Biochemist: The target is a methyl-accepting transducer domain-containing protein from Actinomycetes, or possibly one domain of it.

Target sequence: MGASIREISENANSAAQVASGAVGVAQATNDTVAKLGTSSEEIGNVVKVITSIAEQTNLLALNATIEAARAGESGKGFAVVATEVKDLAQETAKATRTSPAGWRRSRRTPPAR

Starting binder: SIKEIRKLLKELIHANKELNKAFKELKAIVSSGSSDEDIEKAEKEVLKKKRKYSKKLIKLIKALDSL

Co-folded model of the target and the binder:
């Protein structure tokens, strides 16, 4: 099932400052990856970067569904593609919330696998 | 390992950039009133990049879960 929830929670706090600093410089994500020094603290940073990517992609996809509606018949395929990209962005965000942040126990039992 | 996670994160970021680029190109092609053939080609390119992004995401999430 992966790393313990306690360990990930502590790392999210420590790494959040590094990940948040990288949001404004997402283009320099190479630097952020190189600064990941200890494995535990860096996992939370990775999760924050993934979440940031998902949000950016979701906004692009939402804008595209609006543009597809304006294109009428020519935009039908574009609308399908935009919806698929939006769904992927939402799945990305869900994966980061479910995996590291505690999909066990304390709030409710998640679907087991 | 953390080394594998660093590598996979870099790959995901690259795949995201390519997806966003293909998506912006599709928007431009649709807005310019291009032929249906050009639009379909651009749509296929976005879906190709989407699949690549999805594969990298899955690998990264699996690596994170295995720590």

Structural biologist: All the structures and binding effects we discuss are computed, and none is measured.

Biochemist: How would you classify the first trial, I13T+F23Y: enhancing, neutral or detrimental?

Structural biologist: Strongly detrimental, by prediction. In the starting design, our first parent, I13 touches target T29, while F23, also on helix 1, lies against target L60, A61, A64, F78, A82 and V85. The variant has no reliable pose. A hydroxyl may suit that nonpolar patch poorly, but either mutation could be responsible.

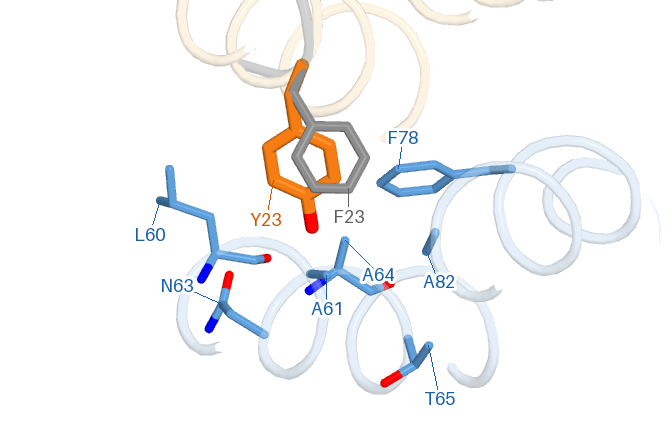
F23Y overlaid on the parent's pose, with the old side chain gray, the new one orange, and target residues, including L60, A64 and F78, blue. Dashes in these pictures mark polar contacts in a single prediction; a bond that most other predictions lack is treated as absent in the text.

Biochemist: How does E43A+L57I stack up against the parent?

Structural biologist: Far behind in the model, with no trustworthy pose. Both sit on helix 2. In the parent, E43 contacts target G77 and V81 and hydrogen-bonds to the backbone of F78, while L57 meets target T92. Alanine cannot make that bond, though this pair doesn't isolate the cause.

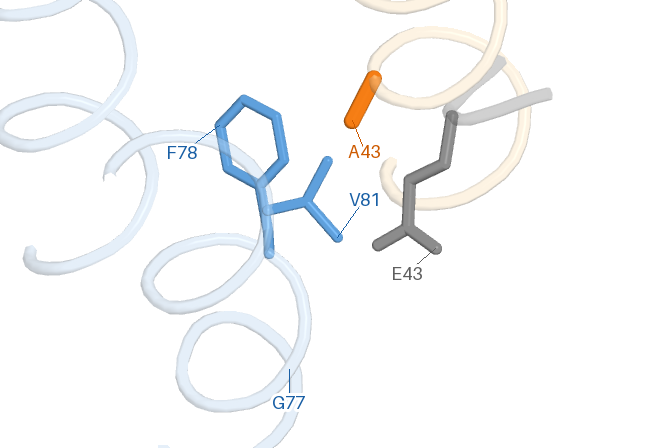
E43A with target G77, F78 and V81.

Biochemist: Choose a label for N16A: beneficial, detrimental or neutral.

Structural biologist: Predicted to be severely detrimental. N16, on helix 1, rests against target I53 and hydrogen-bonds to T57. Without its amide, no convincing pose emerges, suggesting that this polar contact helps position the binder.

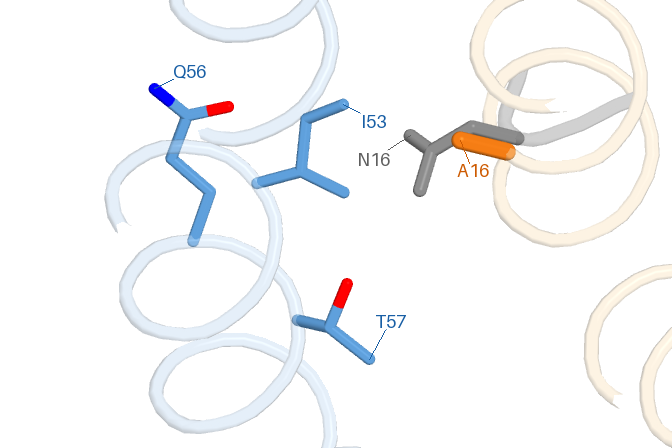
N16A with target I53, Q56 and T57.

Biochemist: Is I2M likely to hurt the interaction?

Structural biologist: No, it is expected to help. At the start of helix 1, isoleucine touches target S39 and E42. Methionine keeps both and adds target I43, probably because its longer, flexible chain reaches that nonpolar surface. This becomes the parent.

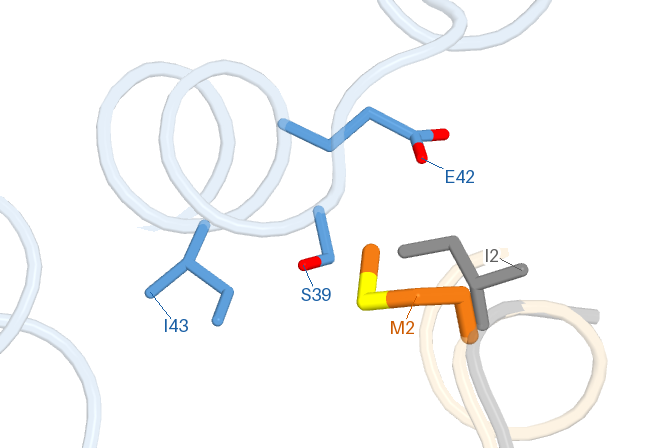
I2M with target S39, E42 and I43.

Biochemist: Would E43Q be a gain or a loss?

Structural biologist: A predicted loss. Glutamine still contacts target G77 and V81, but the hydrogen bond to the F78 backbone disappears. A carboxylate is probably the better acceptor there, so we keep glutamate.

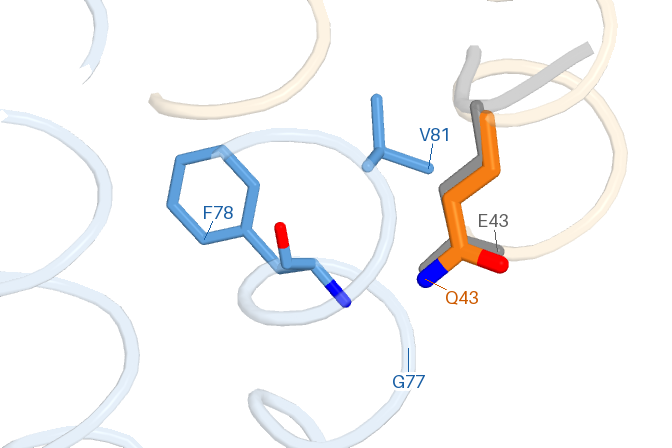
E43Q with target G77, F78 and V81.

Biochemist: Briefly, how does F23L+K27E change binding?

Structural biologist: It boosts predicted binding and becomes the parent. Leucine keeps target L60, A61 and A64 but gives up F78, A82 and V85. Residue 27 still touches target E67 and F78, now with a like charge near E67. Elsewhere, binder L12 gains target I53 as binder Y53 loses it, and binder N20 hydrogen-bonds to target T57. Helix 1 may seat better, but neither mutation can be credited alone.

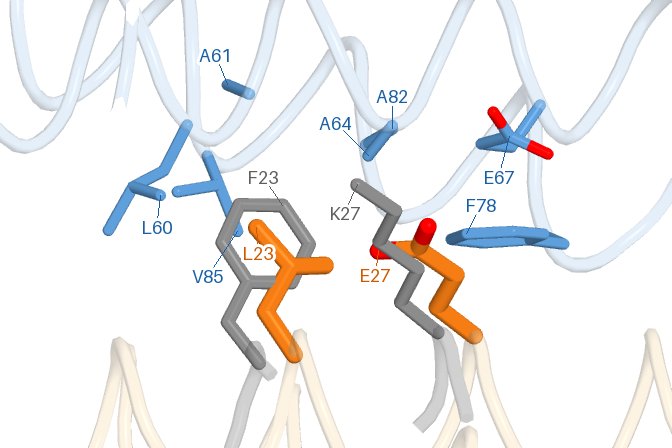
F23L+K27E with target L60, A61, A64, E67 and F78.

Biochemist: Is L57I alone enhancing, neutral or detrimental?

Structural biologist: Detrimental, the model says. Isoleucine still meets target T92, but binder Y53 loses its hydrogen bond to that residue. Binder I13 also leaves target V49, while binder L9 gains V33. Branching close to the backbone may disturb the neighboring packing.

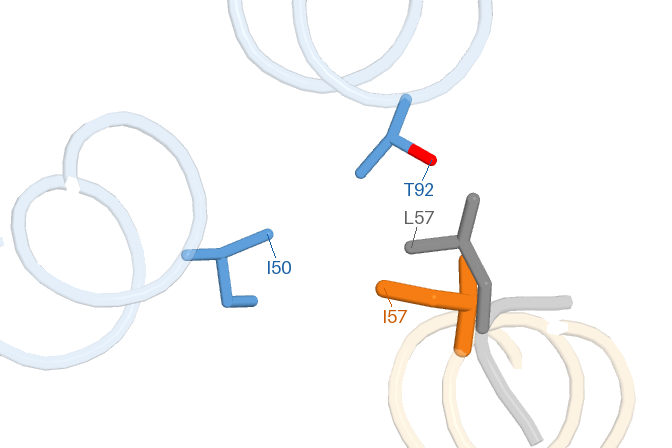
L57I with target I50 and T92.

Biochemist: Where does K10L+N20Y stand against the parent?

Structural biologist: Roughly level in predicted binding, so it isn't kept. On helix 1, K10 only grazes target N30, and leucine finds no lasting contact. Tyrosine keeps target L60 but forfeits N20's hydrogen bond to T57. Binder L23 trades target A61 for V85, binder Y53 regains target I53, and binder I13 loses target V49. These shifts may cancel.

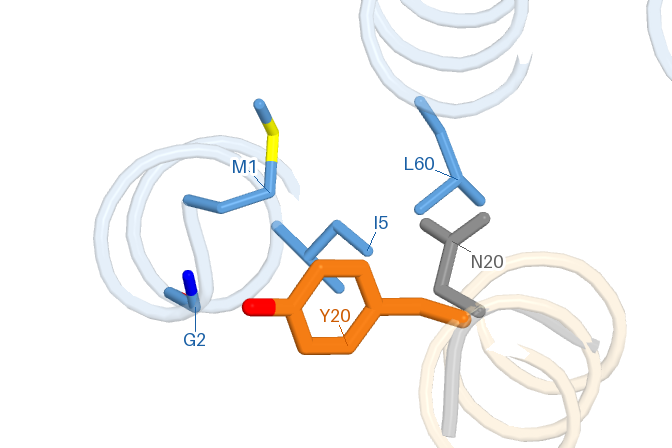
N20Y with target M1, G2, I5 and L60, the old binder overlaid on the new pose.

Biochemist: Which label fits L9W+V30F: beneficial, detrimental or neutral?

Structural biologist: Heavily detrimental, as computed. Tryptophan adds target T29 and V33 to leucine's V46 and V49. Phenylalanine, farther along helix 1, adds target A71, S74 and G75 to valine's F78. But binder I5 and L64 both lose target V46. Either ring, or both, may prop the helices away from the target.

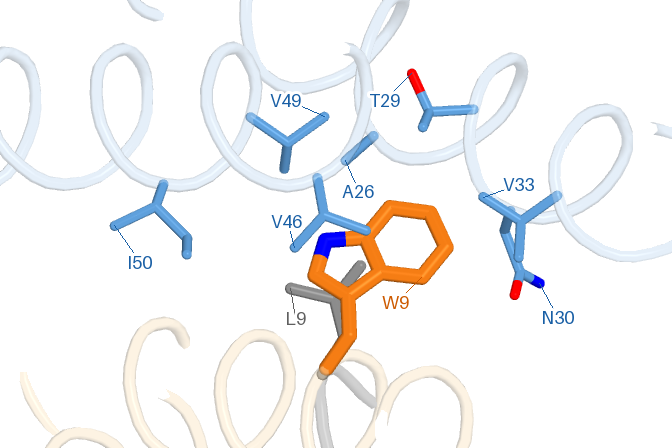
L9W with target T29, V33, V46 and V49.

Biochemist: Should we expect M2K to hurt?

Structural biologist: Yes, it likely does. Lysine touches target T38 as well as methionine's partner E42, but binder R6 loses its salt bridge to E42. The added positive charge may compete with the arginine. Methionine stays.

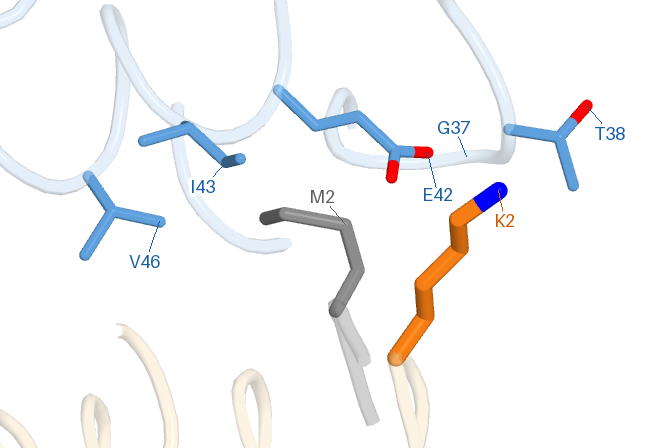
M2K with target T38, E42 and I43.

Biochemist: Is L26Y a gain or a loss?

Structural biologist: A large computed loss. Leucine, on helix 1, lies against target F78. Tyrosine keeps that contact, adds V81 and hydrogen-bonds to the F78 backbone, while binder E43 loses target G77. The ring may crowd the spot where E43 binds.

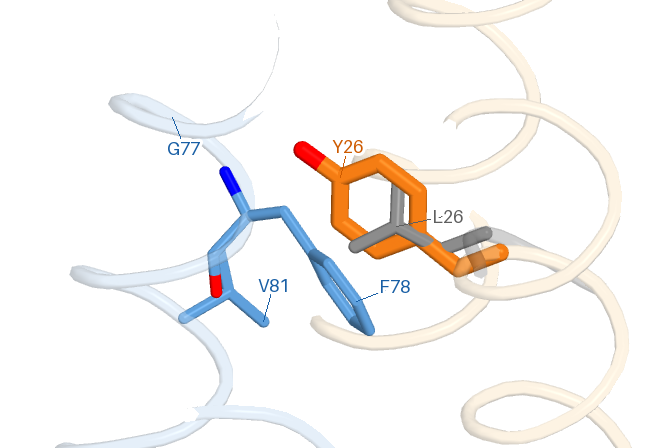
L26Y with target G77, F78 and V81.

Biochemist: What does L23Q+E43Q do to binding?

Structural biologist: It sharply erodes modelled binding, leaving no dependable pose. The parent's L23 covers target L60, A61 and A64, and its E43 bonds to the target's F78 backbone. E43Q alone was a smaller setback in an earlier parent, so an amide on that nonpolar patch probably adds to the damage.

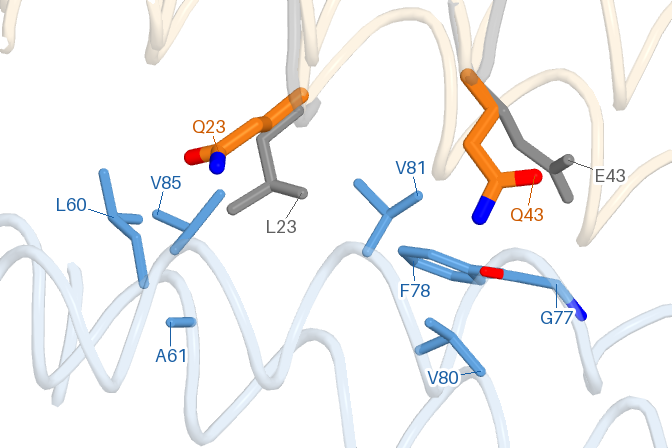
L23Q+E43Q overlaid on the parent's pose, with target L60, A61, G77, F78 and V81.

Biochemist: How would you classify Y53E?

Structural biologist: Strongly detrimental in the prediction, with no credible pose. Y53, on helix 2, leans on target L88 and hydrogen-bonds to T92. Glutamate removes the ring and would put a charge beside a leucine, which plausibly explains the result.

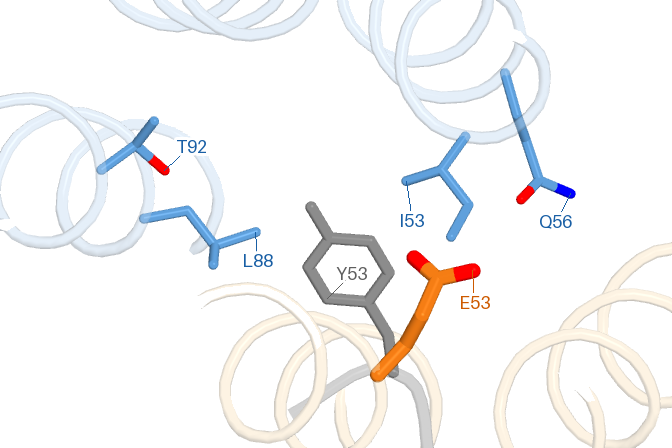
Y53E with target I53, L88 and T92.

Biochemist: How does L9K+Y53S compare with the parent?

Structural biologist: It is predicted to fall far behind, and its pose is unresolved. Lysine brings charge where L9 meets target V46 and V49. Serine has a hydroxyl, but lacks tyrosine's reach toward target L88 and T92. Either could be to blame.

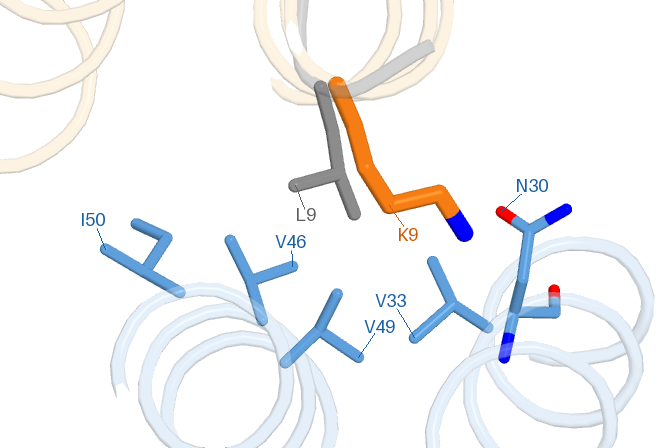
L9K overlaid on the parent's pose, with target V33, V46, V49 and I50.

Biochemist: Beneficial, detrimental or neutral for I61M?

Structural biologist: Neutral, by prediction. Late in helix 2, isoleucine just brushes target A95, whereas methionine settles against A95 and W103. Extra contact at this edge seems to buy little, and the parent stands.

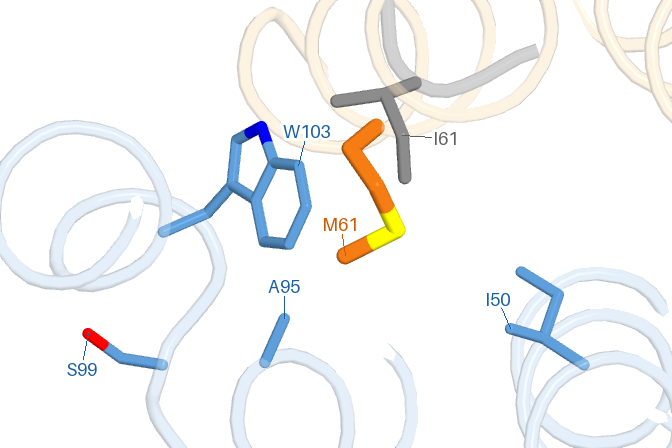
I61M with target A95, S99 and W103.

Biochemist: Is E27S likely to harm the interaction?

Structural biologist: No, predicted binding stays about the same. Serine keeps target F78 and replaces the like-charge pairing with target E67 by a hydrogen bond. That sounds favorable, so the contacts don't explain the tie. E27 remains.

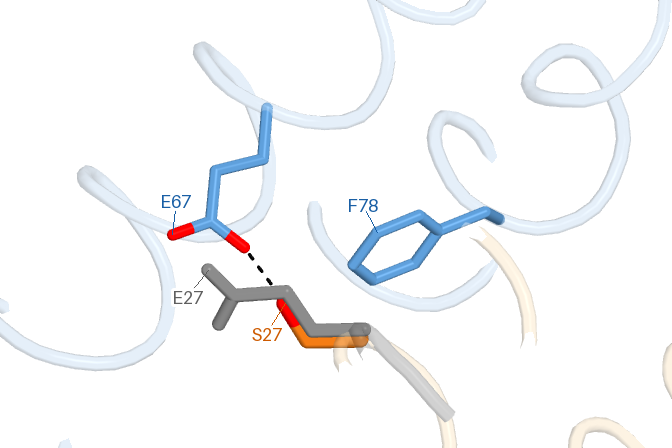
E27S with target E67 and F78.

Biochemist: Would L60Y in the binder be a gain or a loss?

Structural biologist: A large predicted loss. This helix 2 leucine nestles against target I50, and with tyrosine the binder can't be placed with confidence. The site may be too tight for the ring or too nonpolar for its hydroxyl.

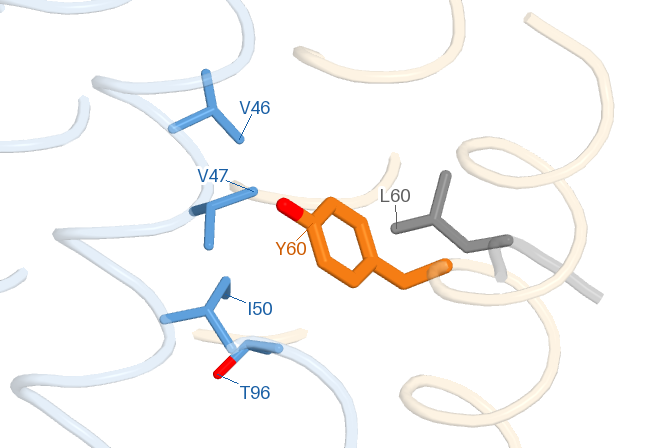
L60Y with target V46, V47, I50 and T96.

Biochemist: How does L26N affect binding?

Structural biologist: It improves computed binding and becomes the parent. Asparagine touches target F78 as leucine did, and binder L23 now reaches target V85. Given the tyrosine result, a compact residue here may let the neighbors sit closer, though the contacts only hint at that.

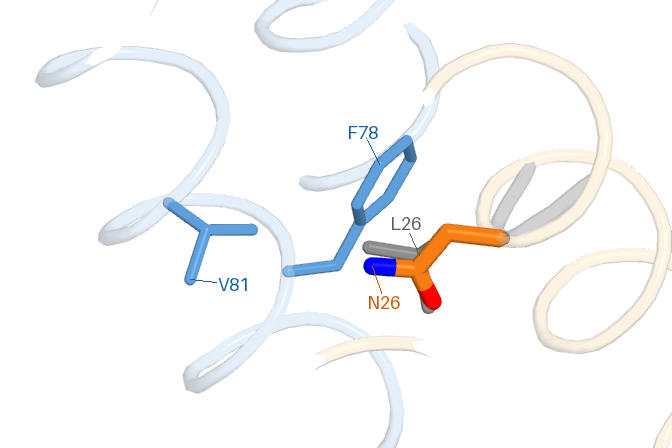
L26N with target F78 and V81, the old binder overlaid on the new pose.

Biochemist: Is R6Y enhancing, neutral or detrimental?

Structural biologist: Neutral in the model, so it isn't adopted. This helix 1 position exchanges a salt bridge with target E42 for packing against target V33 and V46. The two kinds of contact may be worth about the same.

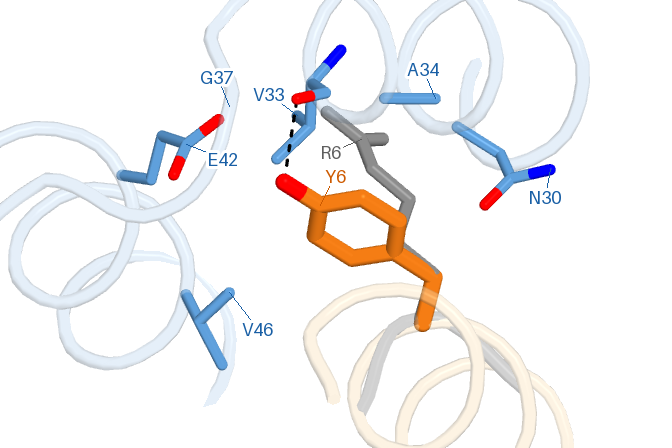
R6Y with target V33, E42 and V46, the old binder overlaid on the new pose.

Biochemist: Which design comes out best overall?

Structural biologist: The one carrying I2M+F23L+L26N+K27E. It is predicted to bind far better than the starting design, with a confidently modelled interface.

Final binder: SMKEIRKLLKELIHANKELNKALKENEAIVSSGSSDEDIEKAEKEVLKKKRKYSKKLIKLIKALDSL

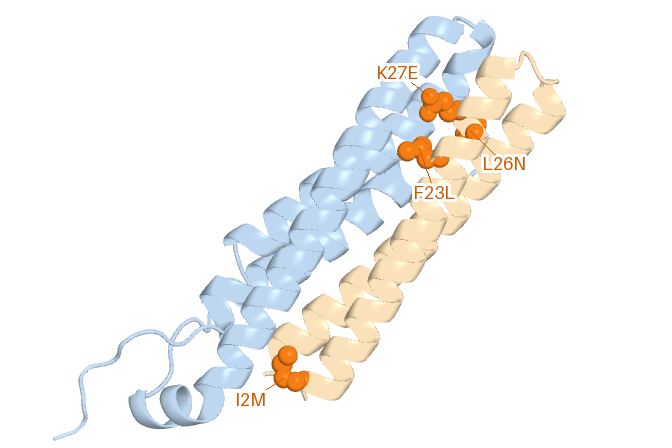
The whole final complex, with the target pale blue, the binder pale orange, and side chains that differ from the start as orange spheres.

Biochemist: What does this target want from a binder?

Structural biologist: The predictions favor mostly medium-sized nonpolar side chains along its helices. On the binder, that means methionine at 2 against target E42 and I43, and leucines at 9 against target V46 and V49, at 23 against the patch around target L60, A64 and V85, at 57 against target T92, and at 60 against target I50. The evidence for 9 and 23 comes only from paired mutations.

They also favor specific polar anchors: binder N16 to target T57, binder E43 to the target's F78 backbone, and binder Y53 to target T92, with its ring on L88. Beside target F78, binder position 26 does best with a compact asparagine. Binder positions 6, 10, 20, 27 and 61 tolerate the alternatives tried.

The models argue against tyrosine at binder positions 26 and 60, the aromatic pair at 9 and 30, isoleucine at 57, lysine at 2, and charge on the nonpolar patches. Above all, they disfavor weakening those polar anchors, and extra contacts bring no assured benefit when they displace existing ones.